# Mutating an antibody Fv against a Thalassotalea cell division inhibitor

The target was a cell division inhibitor from Thalassotalea: MNNLTTVSTTAKRPIHWLNVKSIQEVSQASLQYVDICKRHALDKKWVLLVNPEGEAIAALNDLPHLDKSKILKVNTTKTPVSFDNIKSALCKGNCSAVVLCNPCLKQQEIAELQKYARLGKTECVVLTNNKTIH

The starting Fv, with each chain numbered sequentially: VH: QVQLVQSGAEVKKPGSSVKVSCKASGGDLSNGLFSWVRQAPGQGLEWMGGILPFLDIPNYAQKFQGRVTITADESTSTAYMELSSLRSEDTAVYYCARGIWQIQDKGFWGQGTLVTVSS VL: DIVMTQSPDSLAVSLGERATINCKSSQSLLLEYISPGMLAWYQQKPGQPPKLLIYWAKNRASGVPDRFSGSGSGTDFTLTISSLQAEDVAVYYCQQFGIDYWTFGQGTKVEIK

The two are predicted to dock like this:
Amino acid sequence: MNNLTTVSTTAKRPIHWLNVKSIQEVSQASLQYVDICKRHALDKKWVLLVNPEGEAIAALNDLPHLDKSKILKVNTTKTPVSFDNIKSALCKGNCSAVVLCNPCLKQQEIAELQKYARLGKTECVVLTNNKTIH
Amino acid sequence: QVQLVQSGAEVKKPGSSVKVSCKASGGDLSNGLFSWVRQAPGQGLEWMGGILPFLDIPNYAQKFQGRVTITADESTSTAYMELSSLRSEDTAVYYCARGIWQIQDKGFWGQGTLVTVSS
Amino acid sequence: DIVMTQSPDSLAVSLGERATINCKSSQSLLLEYISPGMLAWYQQKPGQPPKLLIYWAKNRASGVPDRFSGSGSGTDFTLTISSLQAEDVAVYYCQQFGIDYWTFGQGTKVEIK
Repeated sequence: MNNLTTVSTTAKRPIHWLNVKSIQEVSQASLQYVDICKRHALDKKWVLLVNPEGEAIAALNDLPHLDKSKILKVNTTKTPVSFDNIKSALCKGNCSAVVLCNPCLKQQEIAELQKYARLGKTECVVLTNNKTIH
Repeated sequence: QVQLVQSGAEVKKPGSSVKVSCKASGGDLSNGLFSWVRQAPGQGLEWMGGILPFLDIPNYAQKFQGRVTITADESTSTAYMELSSLRSEDTAVYYCARGIWQIQDKGFWGQGTLVTVSS
Repeated sequence: DIVMTQSPDSLAVSLGERATINCKSSQSLLLEYISPGMLAWYQQKPGQPPKLLIYWAKNRASGVPDRFSGSGSGTDFTLTISSLQAEDVAVYYCQQFGIDYWTFGQGTKVEIK
């Protein structure tokens, strides 16, 4: 860096738009949903939950100050959600976060999520009970 | 203020198709939840299906699966419902409606489109 | 699919008296959705589209008179008209409203006794 501004160093740090979390128990998933929703509580954009476990997301009903009207749930057993649908949700800018619960995605597809998340400035979180997602 | 304006009444023959439009004037279609609901004469409200445009995912009621197609055009703020293989029992008023998902939603409904299916 | 069942099918109430309409879902709306009751109530008069009265089980829509109230959660929901007025003669529908699909009750016709 030949630039004399100190701000340029902090501005060049990558923003992690994709977070992959290994979840073994419902209580771990509940903590993740609570954390994600709190992190985005002040955004006026959607928080989209794809195929969340019902017991795990019930913890959100116990948060009295959370604006639940910005949280969208899609159940993949009732509404088919393709990889192209996920890309659209990430890149269009309507969501501040998209949470994918145990998605059936190849490693290459998961890696692509970071590109689309960055384009839409949408945090993508993958929750999986699989210890290896590679 | 958002208004939902539907296309005009139609008279159709059995076996044909109808496509009803719903334009969201004064508002943005892309961040709304849209559904299509019909009401046959003297009957209750029957959900046909809906679309969440930013996901581009239509959902259809089981009864209409295979006969209904719901689409949205974000550039014109217009949603469409097409029903094929029409029968006389498809005679109804067809409504588009914006969902009541967010607490600030007011649940806007279109004026309704009468579709008459007769031989 | 979630089935919504209203009772009664019709109801005759004297002016100024209380009208109560019940709606029961075949599954708890809490378990399928994040909110305590993704349940709405509509009023429909002949030749008109339905008009939203209550959303999220208990929240009165803008411009709806105070005499309309909603209560309940889970599977059992109630619409109450505390003092029936002549203009309240209509058919009332409950609705579960999820992102996946909507389901309406069969309707309850309210008349002046």

All structures and binding effects described here were predicted by computation, and none was measured.

Variant 1. VL I99L was predicted to be neutral, and the starting design remained the current lead. In CDR-L3, isoleucine had rested against target L72 and V74, whereas leucine reached only V74. Hydrogen bonds appeared from VH S30 to target N94 and from the VL S35 backbone to target N61, perhaps offsetting the loss.

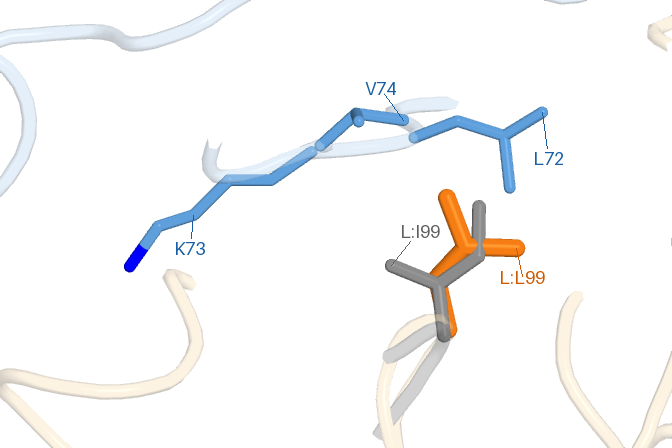
VL I99L beside target L72, K73 and V74, with the old side chain gray, the new one orange and target residues blue. Only one of the repeated predictions is pictured each time, with dashes for its possible hydrogen bonds; only those that persist from model to model count as bonds in the text.

Variant 2. VH F54N was predicted to weaken binding greatly and was dropped. This CDR-H2 phenylalanine had nestled among target W46, L72, N94 and C95, its backbone hydrogen-bonded to S88. With asparagine, the Fv could not be placed reliably on the target. A small polar amide probably could not replace the ring's broad nonpolar surface.

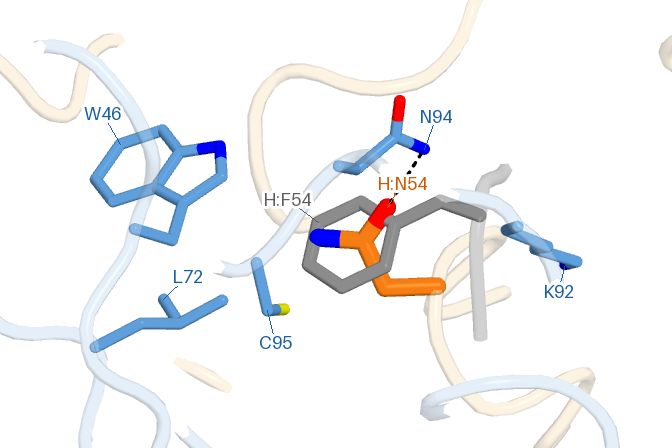
VH F54N with target W46, L72, K92, N94 and C95.

Variant 3. VH D56G left predicted binding about the same and was not kept. Both aspartate and glycine only grazed target N85, suggesting that this CDR-H2 side chain contributed little. Elsewhere, VH L55 lost contact with target L48, while VL D100 gained a hydrogen bond to target N75.

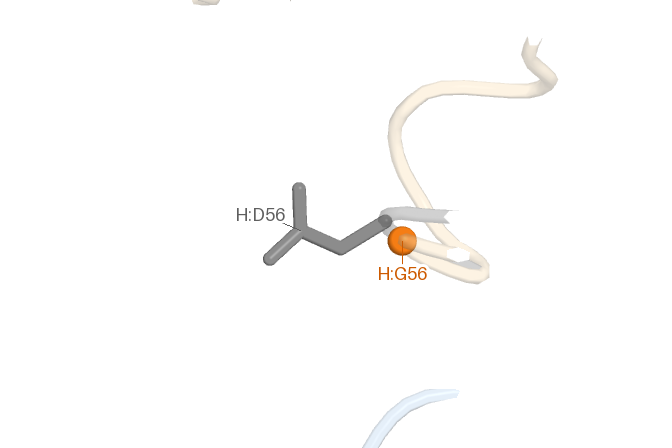
VH D56G, with no target residue near enough to be drawn.

Variant 4. VH D56E was also predicted to be neutral, leaving the current lead in place. Where aspartate had brushed target N85, the longer glutamate formed a salt bridge with target K92, although VH W101 lost its packing against target L72. Salt bridges often yield little because both charges must shed water to pair.

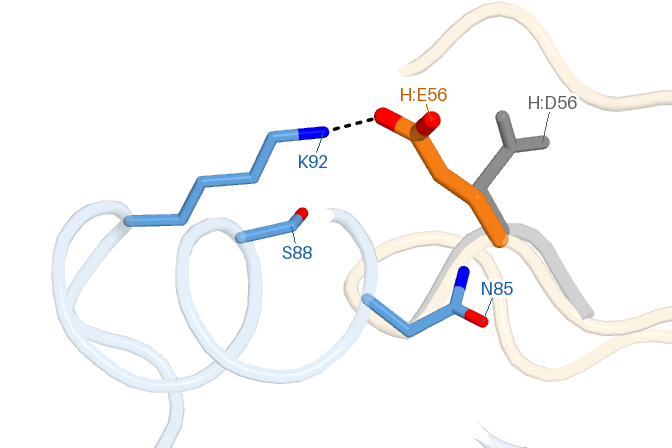
VH D56E with target N85, S88 and K92.

Variant 5. VH I57L was predicted to strengthen binding and became the current lead. The CDR-H2 isoleucine had lain against target T79, V81 and N85. Leucine kept only T79 and N85, and VH N31 stopped packing against target W46. Moving the side-chain branch away from the backbone may have eased the fit, but the contacts did not explain the gain.

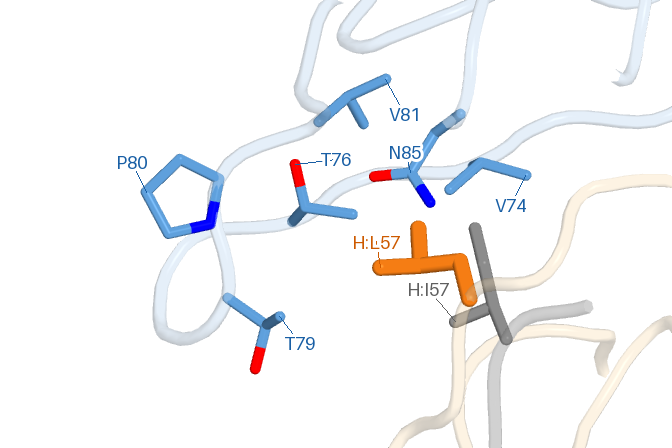
VH I57L with target V74, T76, T79, P80, V81 and N85.

Variant 6. VH W101D was neither favored nor disfavored by the calculation, so tryptophan stayed. Its large ring in CDR-H3 had covered target W46, I71 and L72, while aspartate made no lasting contact. That packing apparently mattered less than its extent suggested.

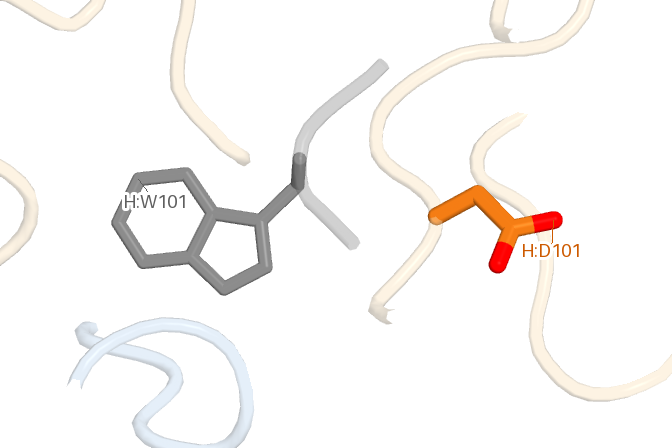
VH W101D, with the old binder laid onto the new pose and no target residue near enough to be drawn.

Variant 7. VH S30T + VH L52E was predicted to be strongly deleterious and was discarded. VH S30 in CDR-H1 had only skimmed target N94, as VH L52 in CDR-H2 had target L72, yet the variant had no dependable binding mode. A charge beside the nonpolar L72 was a plausible cause, but the two mutations were not separated.

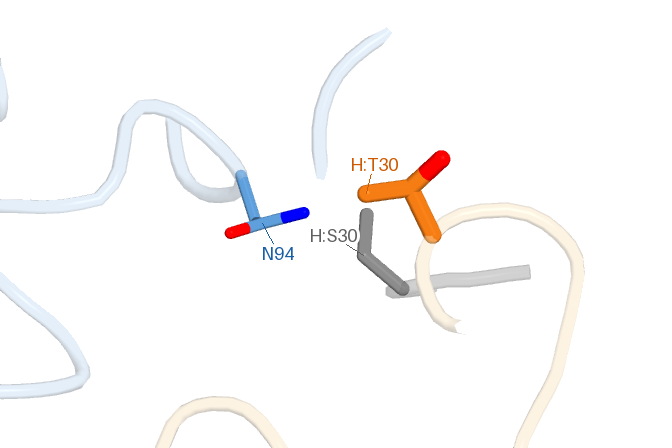
VH S30T near target N94, with the variant laid onto the earlier design's pose.

Variant 8. The calculation strongly disfavored VH F54Y + VH L55Q, and the current lead stood. VH F54 had sat among target W46, L72, A89, N94 and C95, and VH L55 against V74 and N85, with backbone hydrogen bonds to S88 and N85 respectively. No convincing complex remained. Both mutations added polar groups to a largely nonpolar contact, so either might have been responsible.

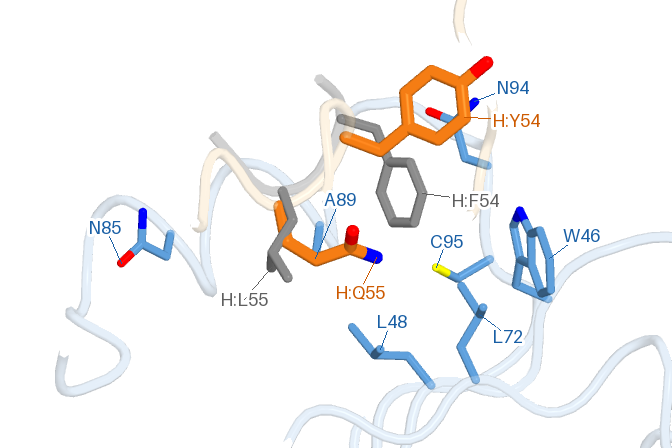
VH F54Y + VH L55Q laid onto the earlier design's pose, with target W46, L48, L72, N85, A89, N94 and C95.

Variant 9. VL I34S made little difference to predicted binding and was not adopted. The CDR-L1 isoleucine had leaned on target L60, K68 and I71. Serine touched only K68 but also hydrogen-bonded to its backbone, which may have compensated for the lost hydrophobic contact.

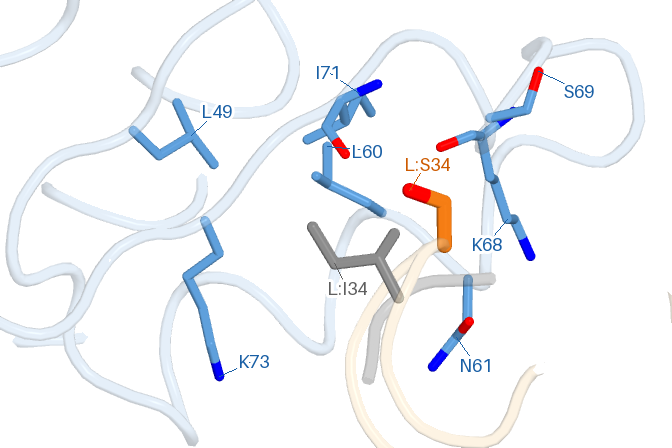
VL I34S among target residues including L60, K68 and I71.

Variant 10. VH F54Y alone was predicted to weaken binding sharply, so phenylalanine stayed. Its contacts with target W46, L72, A89, N94 and C95 gave way to an uncertain placement of the whole Fv. Tyrosine adds only a hydroxyl, suggesting that the pocket lacked either room or a hydrogen-bond partner for it. This mutation was enough to account for variant 8, leaving the effect of VH L55Q unknown.

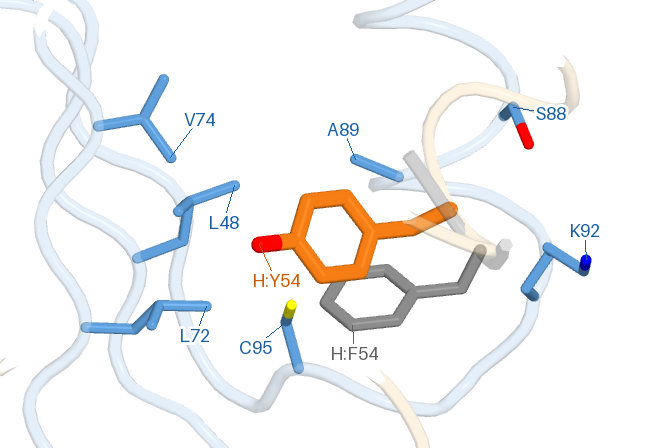
VH F54Y with target L48, L72, V74, S88, A89, K92 and C95.

Variant 11. VH L55M was predicted to be beneficial and joined VH I57L in the current lead. Leucine had contacted target V74 and N85. Methionine exchanged V74 for L48 and A89, keeping both the packing and the backbone hydrogen bond with N85. Its longer, unbranched chain probably adapted better to this hydrophobic patch between a target strand and helix.

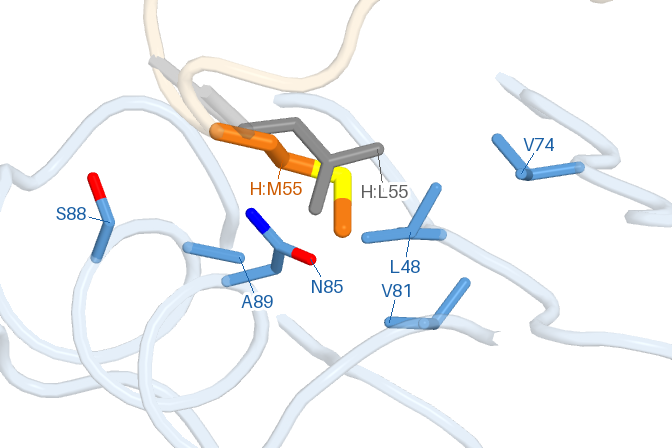
VH L55M with target L48, V74, V81, N85, S88 and A89.

Variant 12. VH Q102G + VL D100F was favored by the calculation, and both mutations entered the current lead. In CDR-H3, glutamine had rested on target W46, whereas glycine made a backbone-to-backbone hydrogen bond with target S69, perhaps helped by its flexibility. In CDR-L3, aspartate had hardly reached target V74 and N75, while phenylalanine gave V74 a nonpolar partner. VH L57 regained packing against target N85, but VL E32 lost a salt bridge to target K73 and VL I99 lost contact with V74. Neither mutation could be credited alone.

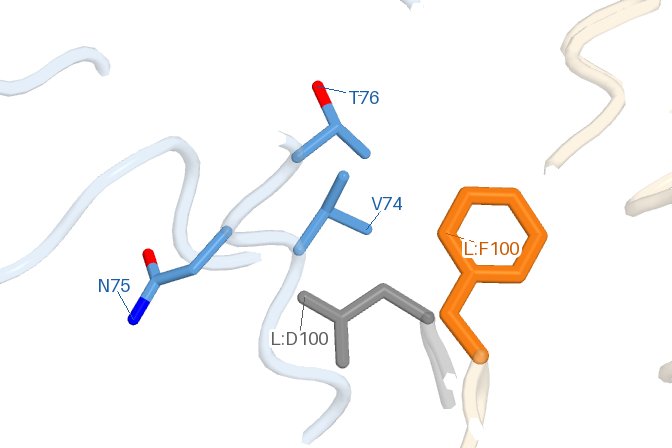
VL D100F with target V74, N75 and T76.

Variant 13. VH F54W + VL P36L was predicted to weaken binding and was set aside. Tryptophan kept phenylalanine's packing partners but lost the backbone hydrogen bond to target S88. Hydrogen bonds from VH N31 to target W46 and from the VL E32 backbone to target K73 also vanished, though the VH S30 backbone gained one to target N94. In CDR-L1, proline and leucine alike only brushed target N61. The bulkier ring was therefore the likelier cause, although it was not tested alone.

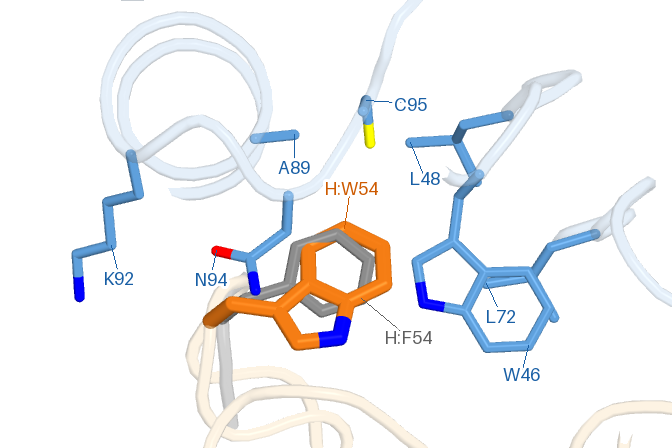
VH F54W with target W46, L48, L72, A89, K92, N94 and C95.

Variant 14. VH N31D was predicted to be deleterious and was not kept. The CDR-H1 asparagine had hydrogen-bonded to target W46 and N94, while aspartate retained only a glancing contact with W46. Although similar in shape, aspartate is charged and lacks the amide's hydrogen-bond donor, which probably suited this site poorly. A new hydrogen bond from the VH S30 backbone to N94 apparently did not compensate.

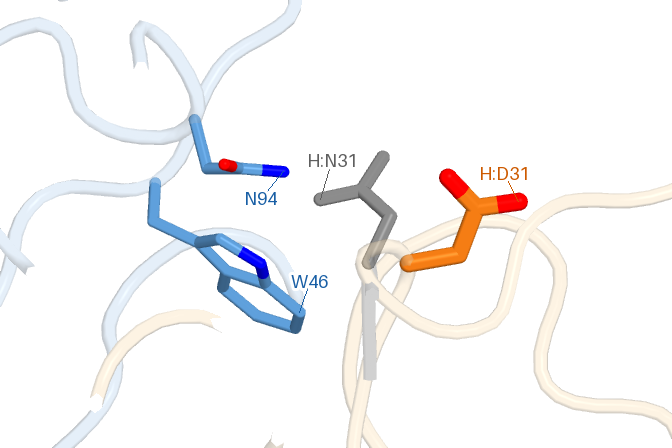
VH N31D with target W46 and N94.

Variant 15. VH N31L + VH L52I was predicted to be neutral, and the current lead was retained. Leucine at VH 31 replaced asparagine's hydrogen bonds to target W46 and N94 with packing against both and a backbone hydrogen bond to W46. At VH 52, isoleucine gave up target L72 and scarcely met V74. The VH S30 backbone gained a hydrogen bond to N94, and VH L57 lost target N85. Packing may thus substitute for polar contacts at VH 31, though the second mutation blurred the comparison.

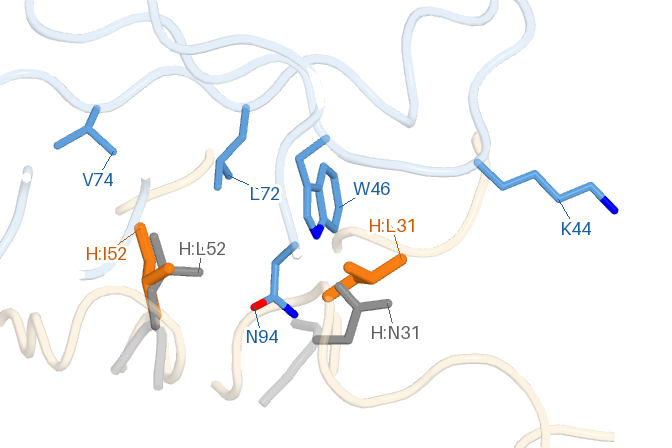
VH N31L + VH L52I with target K44, W46, L72, V74 and N94.

Variant 16. VH L52W + VH F54N was heavily disfavored by the calculation and was dropped. Both original side chains had pressed against target L72, with phenylalanine also filling its pocket beside target W46. The variant yielded no trustworthy complex. Because VH F54N had done the same alone, little could be learned about tryptophan at VH 52.

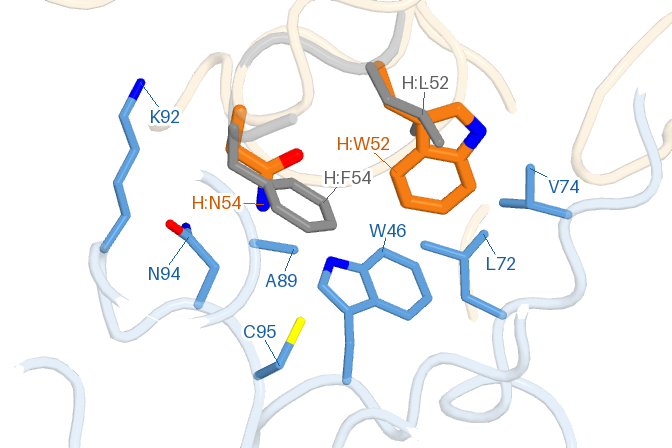
VH L52W + VH F54N laid onto the earlier design's pose, with target residues including W46, L72, V74 and C95.

Variant 17. VH F54Y + VL L30I was predicted to weaken binding severely, leaving the current lead unchanged. VL L30 in CDR-L1 had made only marginal contact with target N61, whereas VH F54 had been surrounded by target W46, L72, A89, N94 and C95. Again the Fv could not be positioned with confidence, and variant 10 suggested that tyrosine was sufficient cause.

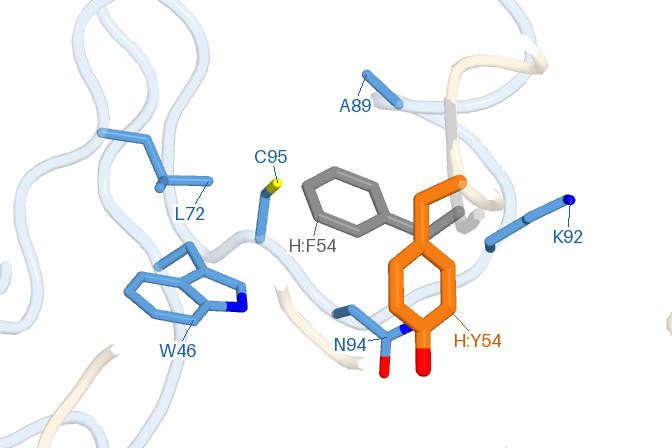
VH F54Y with target W46, L72, A89, K92, N94 and C95.

The best design overall was variant 12, carrying VH L55M + VH I57L + VH Q102G + VL D100F. The calculation favored it over the start by a wide margin, although confidence in its modelled interface was moderate.

Its sequence was: VH: QVQLVQSGAEVKKPGSSVKVSCKASGGDLSNGLFSWVRQAPGQGLEWMGGILPFMDLPNYAQKFQGRVTITADESTSTAYMELSSLRSEDTAVYYCARGIWGIQDKGFWGQGTLVTVSS VL: DIVMTQSPDSLAVSLGERATINCKSSQSLLLEYISPGMLAWYQQKPGQPPKLLIYWAKNRASGVPDRFSGSGSGTDFTLTISSLQAEDVAVYYCQQFGIFYWTFGQGTKVEIK

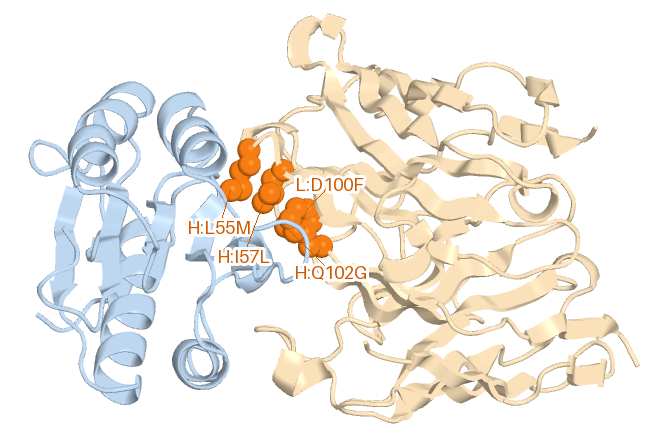
The final complex, with the target pale blue, the binder pale orange and side chains that differ from the start as orange spheres.

Against this target, the predictions favored an interface anchored by CDR-H2. Above all, they favored phenylalanine at VH 54, in the pocket formed by target W46, L72, A89, N94 and C95. Beside it they preferred a flexible, hydrophobic methionine at VH 55, reaching target L48 and A89, and leucine at VH 57 against target N85. Glycine at VH 102, bonded to the backbone of target S69, and phenylalanine at VL 100, against target V74, were favored as a pair. VH 31 appeared to need an uncharged side chain able to engage target W46 and N94.

The mutations tried at VH 56, VH 101, VL 34 and VL 99 changed predicted binding little, even when contacts were lost. The predictions argued against asparagine or tyrosine at VH 54 and aspartate at VH 31. On the weaker evidence of paired mutations, they also discouraged tryptophan at VH 54 and a negative charge at VH 52, next to target L72.